What makes a better minibinder for a Vibrio ribbon-helix-helix protein

The target is a ribbon-helix-helix domain-containing protein from Vibrio, or possibly one domain of it. Its binding site is mostly helical, with contributions from loops and strands, and mixes hydrophobic and charged side chains. All structures and outcomes here are computed, not measured.

Target sequence: MCEIFANQPKENYQFITRSVRIDGHATSVKLEASFWNILEEIAQAQSMSLPRFIGLIYREALEYTGDITNFASLLRCACLIYLRDPTDVMTHVRSQLLASRTSTV

Starting binder, 93 residues: SSSFSFRNIGIALELMIDDGGLVELADLILDVIKSAGKKGREDAQRLLAHFLAEVIKKMDEEDRERYFDRAIEVYDELGLEEFKELFLKIYNS

In silico complex, binder last:
């Protein structure tokens, strides 16, 4: 049975804005629908809620740069890296999660 | 840190910081198309075709011509005719 994704003209890249809570503050994130689906897919593979996964990416990026000015673009890039090598991205996300659990600081 | 996850986020942050990061973004999209091509999901390939076309359209003429040619070469090499046609449709719109 063919799932007719090929007949979805604009919905894959239609923008959707969602509120995400990061460190007690609500932040609006605007992304194409397919990127939201990919983010959910990554979070589910990690047995993690989407908000917690997005918060993890935010905190990792903030530690690296000290300031985040285009979080939506960061999330798109993370999705692209995942699509390039799902096993590779998931392995490294899991390693970071394990390090966070065993490190108290 | 030498973490691969940290490196991937670092690459994404460099794209955000570099205002002219369209070339690097197109390179990443093309790499993803190649990686997914033989076993690729249709929803991902459709998204990549659309996003690649939009990114290339924003480039300066010199880079735009070069990356258009690269995109066609990748689609032809992989035999991804349906997605090449989608790319062309979006690019020419």
């Amino acid at each position: 049975m063919c799932e007719i994704f090929a007949n979805q003209p604009k919905e894959n890249y239609q923008f959707i804005t969602r509120s995400v809570r990061i460190d007690g503050h609500a932040t609006s994130v605007k992304l194409e629908a397919s990127f939201w689906n990919i983010l959910e897919e990554i979070a589910q593979a990690q047995s993690m809620s989407l908000p917690r996964f997005i918060g993890l990416i935010y905190r990792e990026a903030l530690e690296y740069t000290g300031d985040i000015t285009n979080f939506a673009s960061l999330l798109r890039c993370a999705c692209l890296i995942y699509l390039r090598d799902p096993t590779d991205v998931m392995t490294h996300v899991r390693s970071q999660l394990l390090a966070s659990r065993t490190s108290t600081v | 840190s030498s973490s691969f996850s940290f490196r991937n986020i670092g690459i994404a942050l460099e794209l955000m910081i570099d205002d002219g990061g369209l070339v690097e973004l197109a390179d990443l999209i093309l790499d993803v198309i190649k990686s997914a091509g033989k076993k690729g999901r249709e929803d991902a390939q459709r998204l990549l075709a659309h996003f690649l076309a939009e990114v290339i359209k924003k480039m300066d003429e010199e880079d735009r011509e070069r990356y258009f040619d690269r995109a066609i070469e990748v689609y032809d090499e992989l035999g991804l005719e349906e997605f090449k046609e989608l790319f062309l449709k979006i690019y020419n719109s």

Mutations are always in the binder. Each mutant is made from and compared with the current lead, initially the starting binder.

1. L28, in the binder's second helix, packs against target L80, while E42, in the third, has no stable contact. Is predicted binding better or worse with L28V/E42K? Result: much worse, most likely. The mutant has no reliable pose. Valine may be too short to reach target L80, but the charge reversal could also matter.

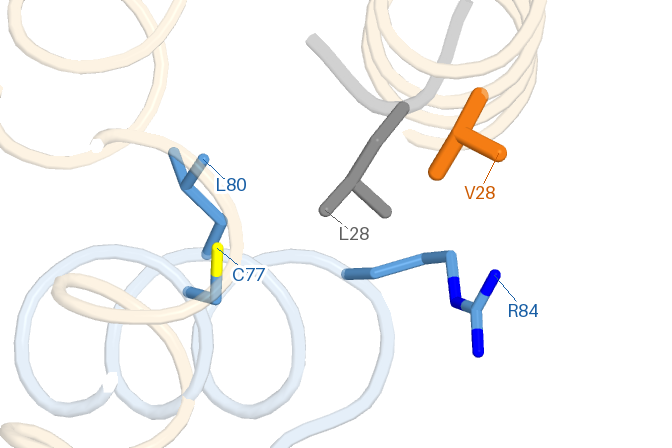
L28V beside target C77, L80 and R84, with the old side chain gray, the new one orange and target residues blue. Each close-up shows one of several predicted models, with close polar atoms joined by dashes; some don't hold up in repeat predictions, and the text doesn't count them.

2. In the binder's opening loop, S3 makes no lasting contact and F4 lies against target D88 and H92. Does S3V/F4L do anything to predicted binding? Result: not really. The binder shifts, bringing V3 to target E60 and V93, and L4 to A78 and I81. This loop seems able to trade one set of contacts for another.

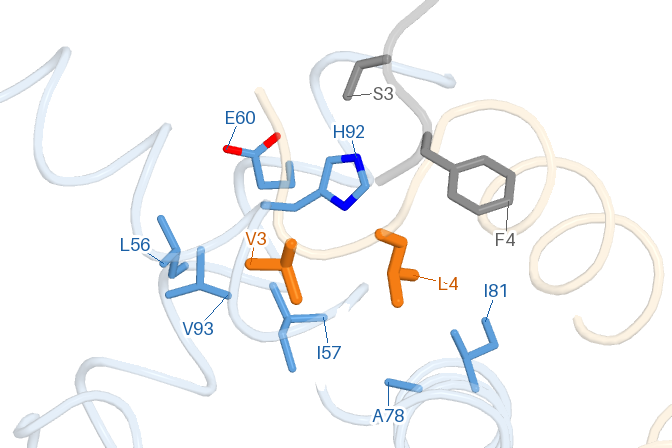
S3V/F4L with target L56, I57, E60, A78, I81, H92 and V93.

3. Binder loop residue S5 touches target H92, and L28 meets target L80. True or false: S5A/L28A strengthens predicted binding. Result: false; it gets weaker, and the pose is uncertain. Both mutants that shorten L28 fare poorly, suggesting that its reach matters, though neither changes it alone.

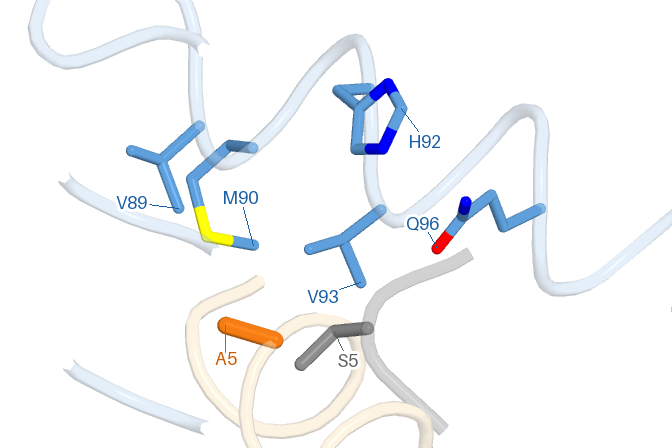
S5A near target V89, H92 and V93.

4. Binder loop residue N8 grazes target I81 and R84, while L13, in the first helix, rests on target L74. With N8M/L13V, would the modelled binder hold on more firmly? Result: no, about as firmly as before. In a shifted pose, M8 meets target A78 and I81, and V13 meets Y64, T65 and L74. The added contacts bring no clear gain.

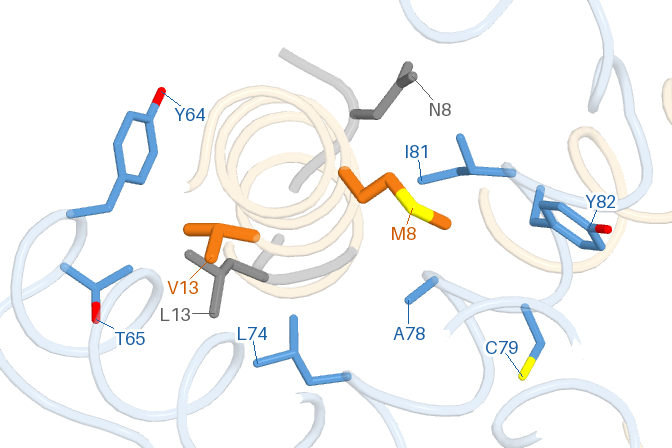
N8M/L13V with target Y64, T65, L74, A78 and I81.

5. A12, in the binder's first helix, sits against target C77. What happens to predicted affinity when A12L is introduced? Result: it holds steady. Leucine also reaches target L74 and I81, but the binder moves, perhaps offsetting the extra hydrophobic packing.

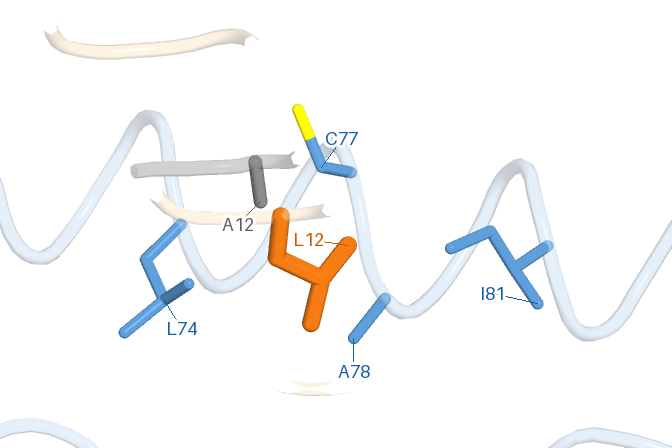
A12L among target L74, C77, A78 and I81.

6. H50, in the binder's third helix, packs against target Y13, and L86, in the fifth, has no stable contact. Would H50Y/L86I be expected to bind less well than the current lead? Result: no, better, and it becomes the current lead. The pose shifts, and Y50 keeps target Y13 while packing against and hydrogen-bonding to E32 on a target strand. I86 only brushes target Y13. Tyrosine's longer reach and hydroxyl plausibly help, although the mutations are not tested separately.

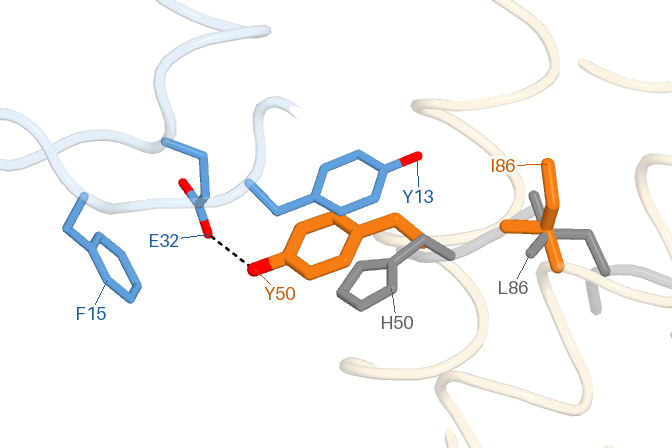
H50Y/L86I with target Y13, F15 and E32.

7. I11, in the binder's first helix, makes no lasting target contact. Does I11H make predicted binding better or worse? Result: better, most likely, and it is carried forward. The pose changes, but histidine has no steady partner either, so its contacts do not explain the gain.

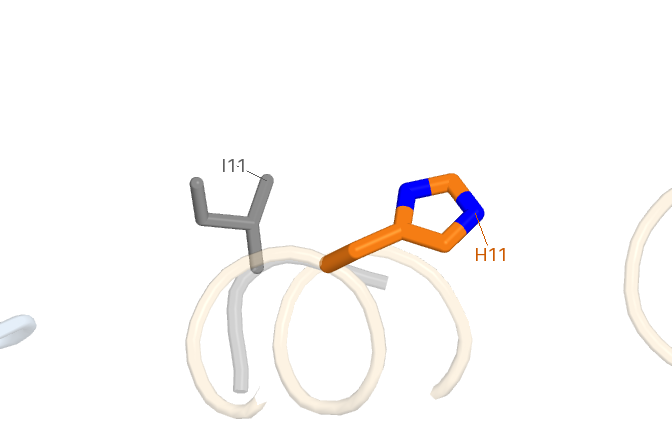
I11H, with no target residue close enough to be drawn.

8. Binder loop residue F6 now lies against target F53 and I57, and loop residue M16 against target S73 and C77. Does F6W/M16E do anything to predicted binding? Result: yes, it strengthens it, and both mutations join the current lead. W6 keeps the old partners, adds target A78, V89 and H92, and hydrogen-bonds to H92 and, through a backbone contact, to D88. E16 hydrogen-bonds to target S73 and forms a salt bridge with R76. As the pose shifts, binder F4 gains a backbone hydrogen bond with target R84. A larger ring in a hydrophobic pocket and an acid beside arginine could both contribute.

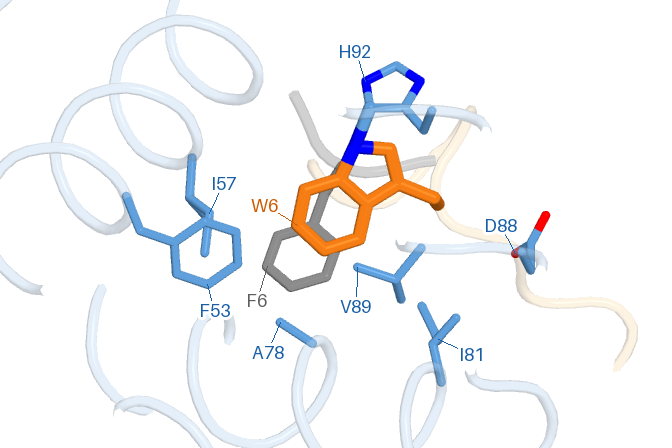
F6W among target F53, I57, A78, D88, V89 and H92.

9. I9, in the binder's first helix, packs against target L74, C77 and A78. True or false: I9L strengthens predicted binding. Result: false; it gets weaker. In the altered pose, leucine touches target I57 and A78, binder W6 loses both, and F4 loses its bond to target R84. Isoleucine's branching probably fits better alongside the tryptophan.

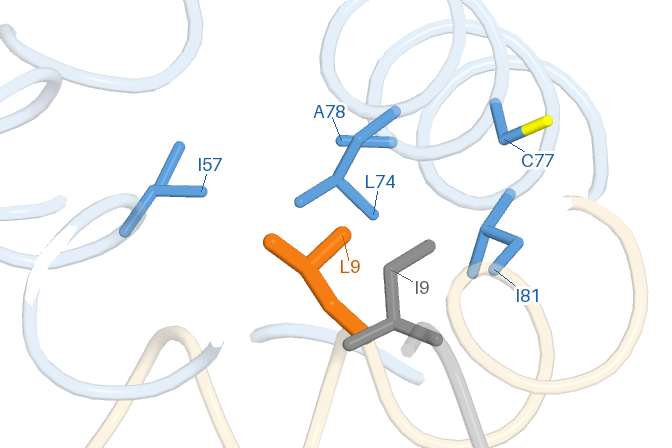
I9L with target I57, L74, C77, A78 and I81.

10. I29, in the binder's second helix, touches target L80, and L47, in the third, lies against target Y13, S34 and F35. With I29S/L47Y, would the modelled binder hold on more firmly? Result: no, far less firmly, with no dependable pose. Serine probably gives up hydrophobic packing, and tyrosine may crowd its site; either could be responsible.

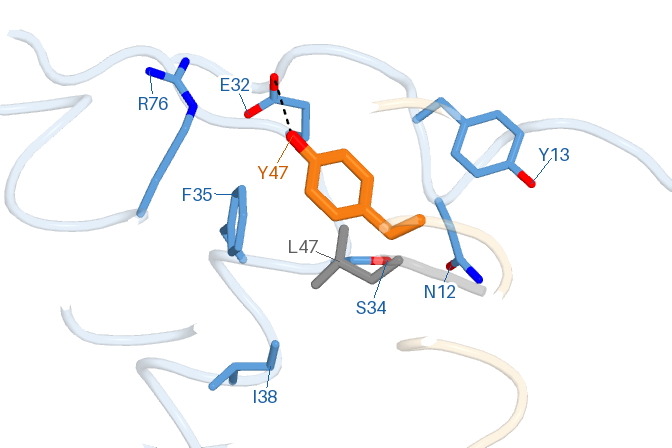
L47Y near target Y13, E32, S34 and F35.

11. H11, in the binder's first helix, now grazes target Y64, and binder loop residue R41 forms a salt bridge with target E41. What happens to predicted affinity with H11V/R41Y? Result: it falls sharply, and no convincing pose emerges. Tyrosine cannot replace the charge pair, and valine restores an isoleucine-like side chain where histidine had helped, so both are suspects.

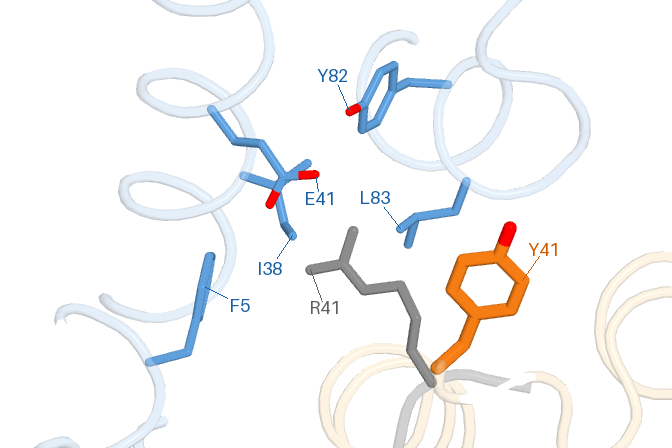
R41Y beside target I38, E41, Y82 and L83.

12. Binder loop residue E16 bonds to target S73 and R76, while D43, in the third helix, has no stable partner. Would E16A/D43T be expected to bind less well than the current lead? Result: yes, much less well. A16 only skims target S73, L74 and C77, and T43 skims N12 and S34. The pose moves, and binder W6 loses target I57 and A78. Removing the glutamate's bonds is a likely cost, though D43T may contribute.

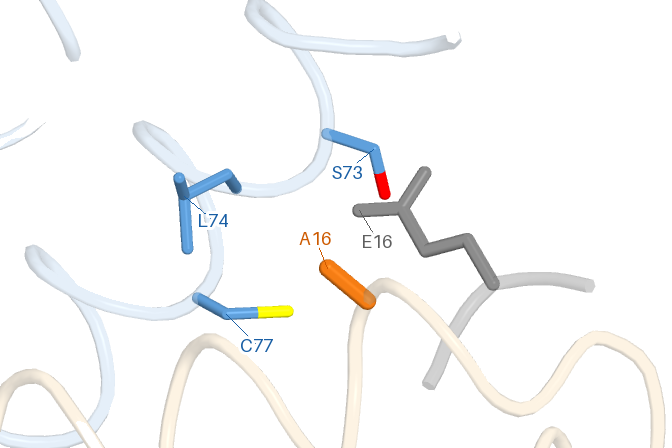
E16A with target S73, L74 and C77.

13. Binder loop residue S5 now lightly touches target I81, R84 and D88. Is predicted binding better or worse with S5T? Result: most likely neither. Threonine still brushes target I81 and R84, suggesting that an extra methyl group matters little at this edge.

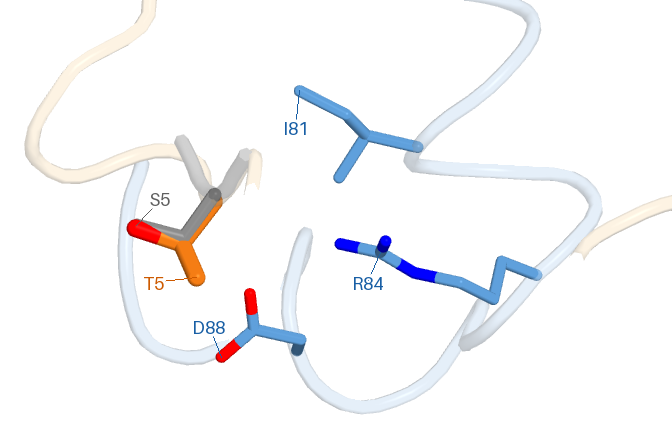
S5T near target I81, R84 and D88.

14. Binder S5 has those same light contacts, and D43 has no steady ones. Does S5K/D43Y do anything to predicted binding? Result: yes, it weakens it greatly. K5 finds no lasting partner, and Y43 barely reaches target E41. The shifted binder gains a salt bridge from R7 to target D67, but W6 loses target I57 and A78. Both mutants replacing D43 do badly, so it may matter indirectly, though neither isolates it.

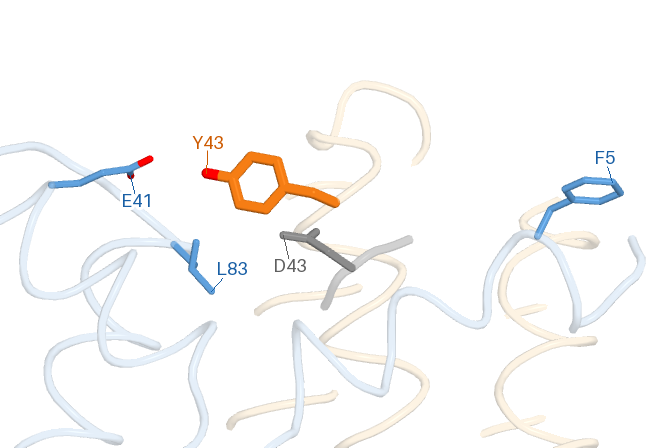
D43Y near target F5, E41 and L83.

15. L25, in the binder's second helix, grazes target C77 and L80, while F51, in the third, packs against target F35, R76 and L80. True or false: L25F/F51L strengthens predicted binding. Result: false; it gets far weaker. F25 settles against target C77 and L80, but L51 keeps only F35. Leucine seems too small to span the site, though the added bulk at 25 may also interfere.

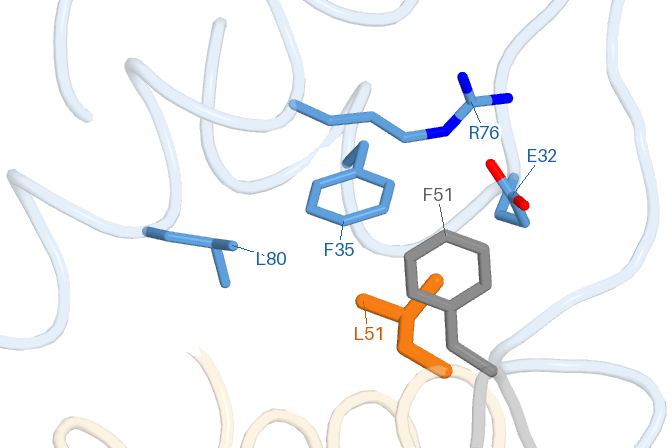
F51L with target E32, F35, R76 and L80.

16. D31, in the binder's second helix, only just reaches target R84. With D31E, would the modelled binder hold on more firmly? Result: no, less firmly. The longer acid forms a salt bridge with target R84, but binder F4 loses its backbone bond to that residue, W6 loses target V89, and I9 loses A78. The new pairing may draw the arginine away from a more useful role.

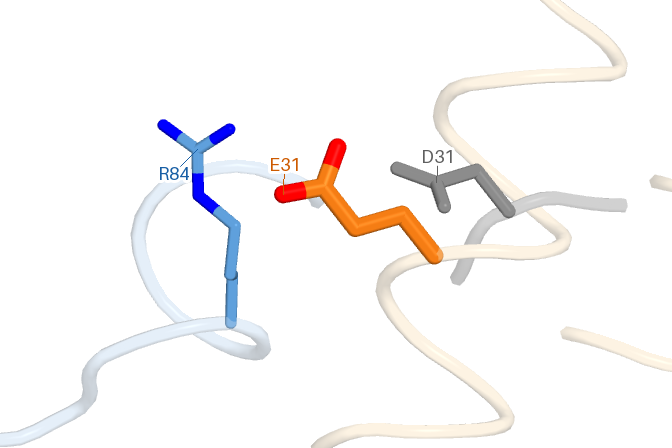
D31E beside target R84.

17. In the binder's third helix, R46 packs against target K10 and makes a backbone hydrogen bond with Y13, while L47 touches target Y13, S34 and F35. What happens to predicted affinity with R46Q/L47A? Result: it falls steeply. In a shifted pose, Q46 touches target N12 and Y13 without that bond, and A47 touches E32 and F35. Together with L47Y, this hints that leucine's size suits the site, although both mutants carry a second change.

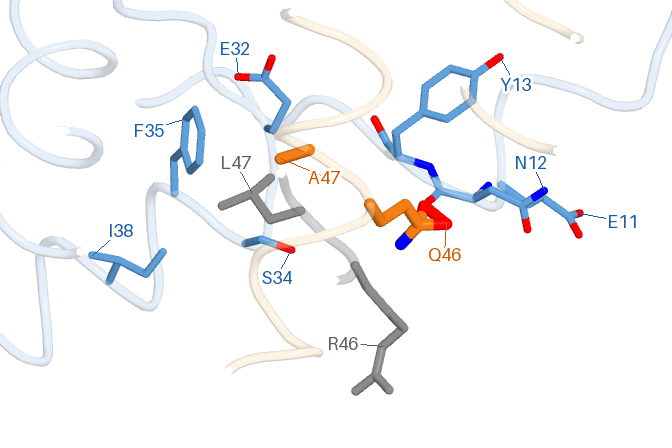
R46Q/L47A with target N12, Y13, E32, S34 and F35.

The best design overall is mutant 8, carrying F6W/I11H/M16E/H50Y/L86I. Its predicted binding is far better than the starting binder's, and its interface is modelled with confidence.

Final sequence: SSSFSWRNIGHALELEIDDGGLVELADLILDVIKSAGKKGREDAQRLLAYFLAEVIKKMDEEDRERYFDRAIEVYDELGLEEFKEIFLKIYNS

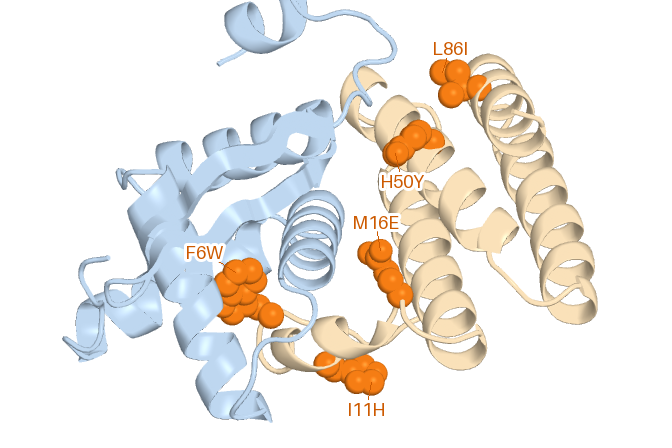
The final complex, with the target pale blue, the binder pale orange and side chains that differ from the start as orange spheres.

The predictions favor a broad hydrophobic interface with well-placed polar partners. Binder W6 fills the site around target F53, I57, A78, V89 and H92, with isoleucine at 9 beside it on target L74, C77 and A78. The aliphatic binder residues L28, I29 and V32 cover target L80, while leucine at 47 and an aromatic ring at 51 meet target F35. The favored polar arrangement has an acid at binder 16 for target S73 and R76, arginine at 41 for target E41, and tyrosine at 50 for target Y13 and E32. Histidine is preferred at binder 11, for reasons the contacts leave unclear.

The predictions argue against leucine at binder 9 and glutamate at 31. Less certainly, since the evidence comes from paired mutations, they argue against shrinking the side chains at 28, 29 and 51, resizing L47, or removing the charges at 16, 41, 43 and 46. An added contact offers little if it disturbs those already in place.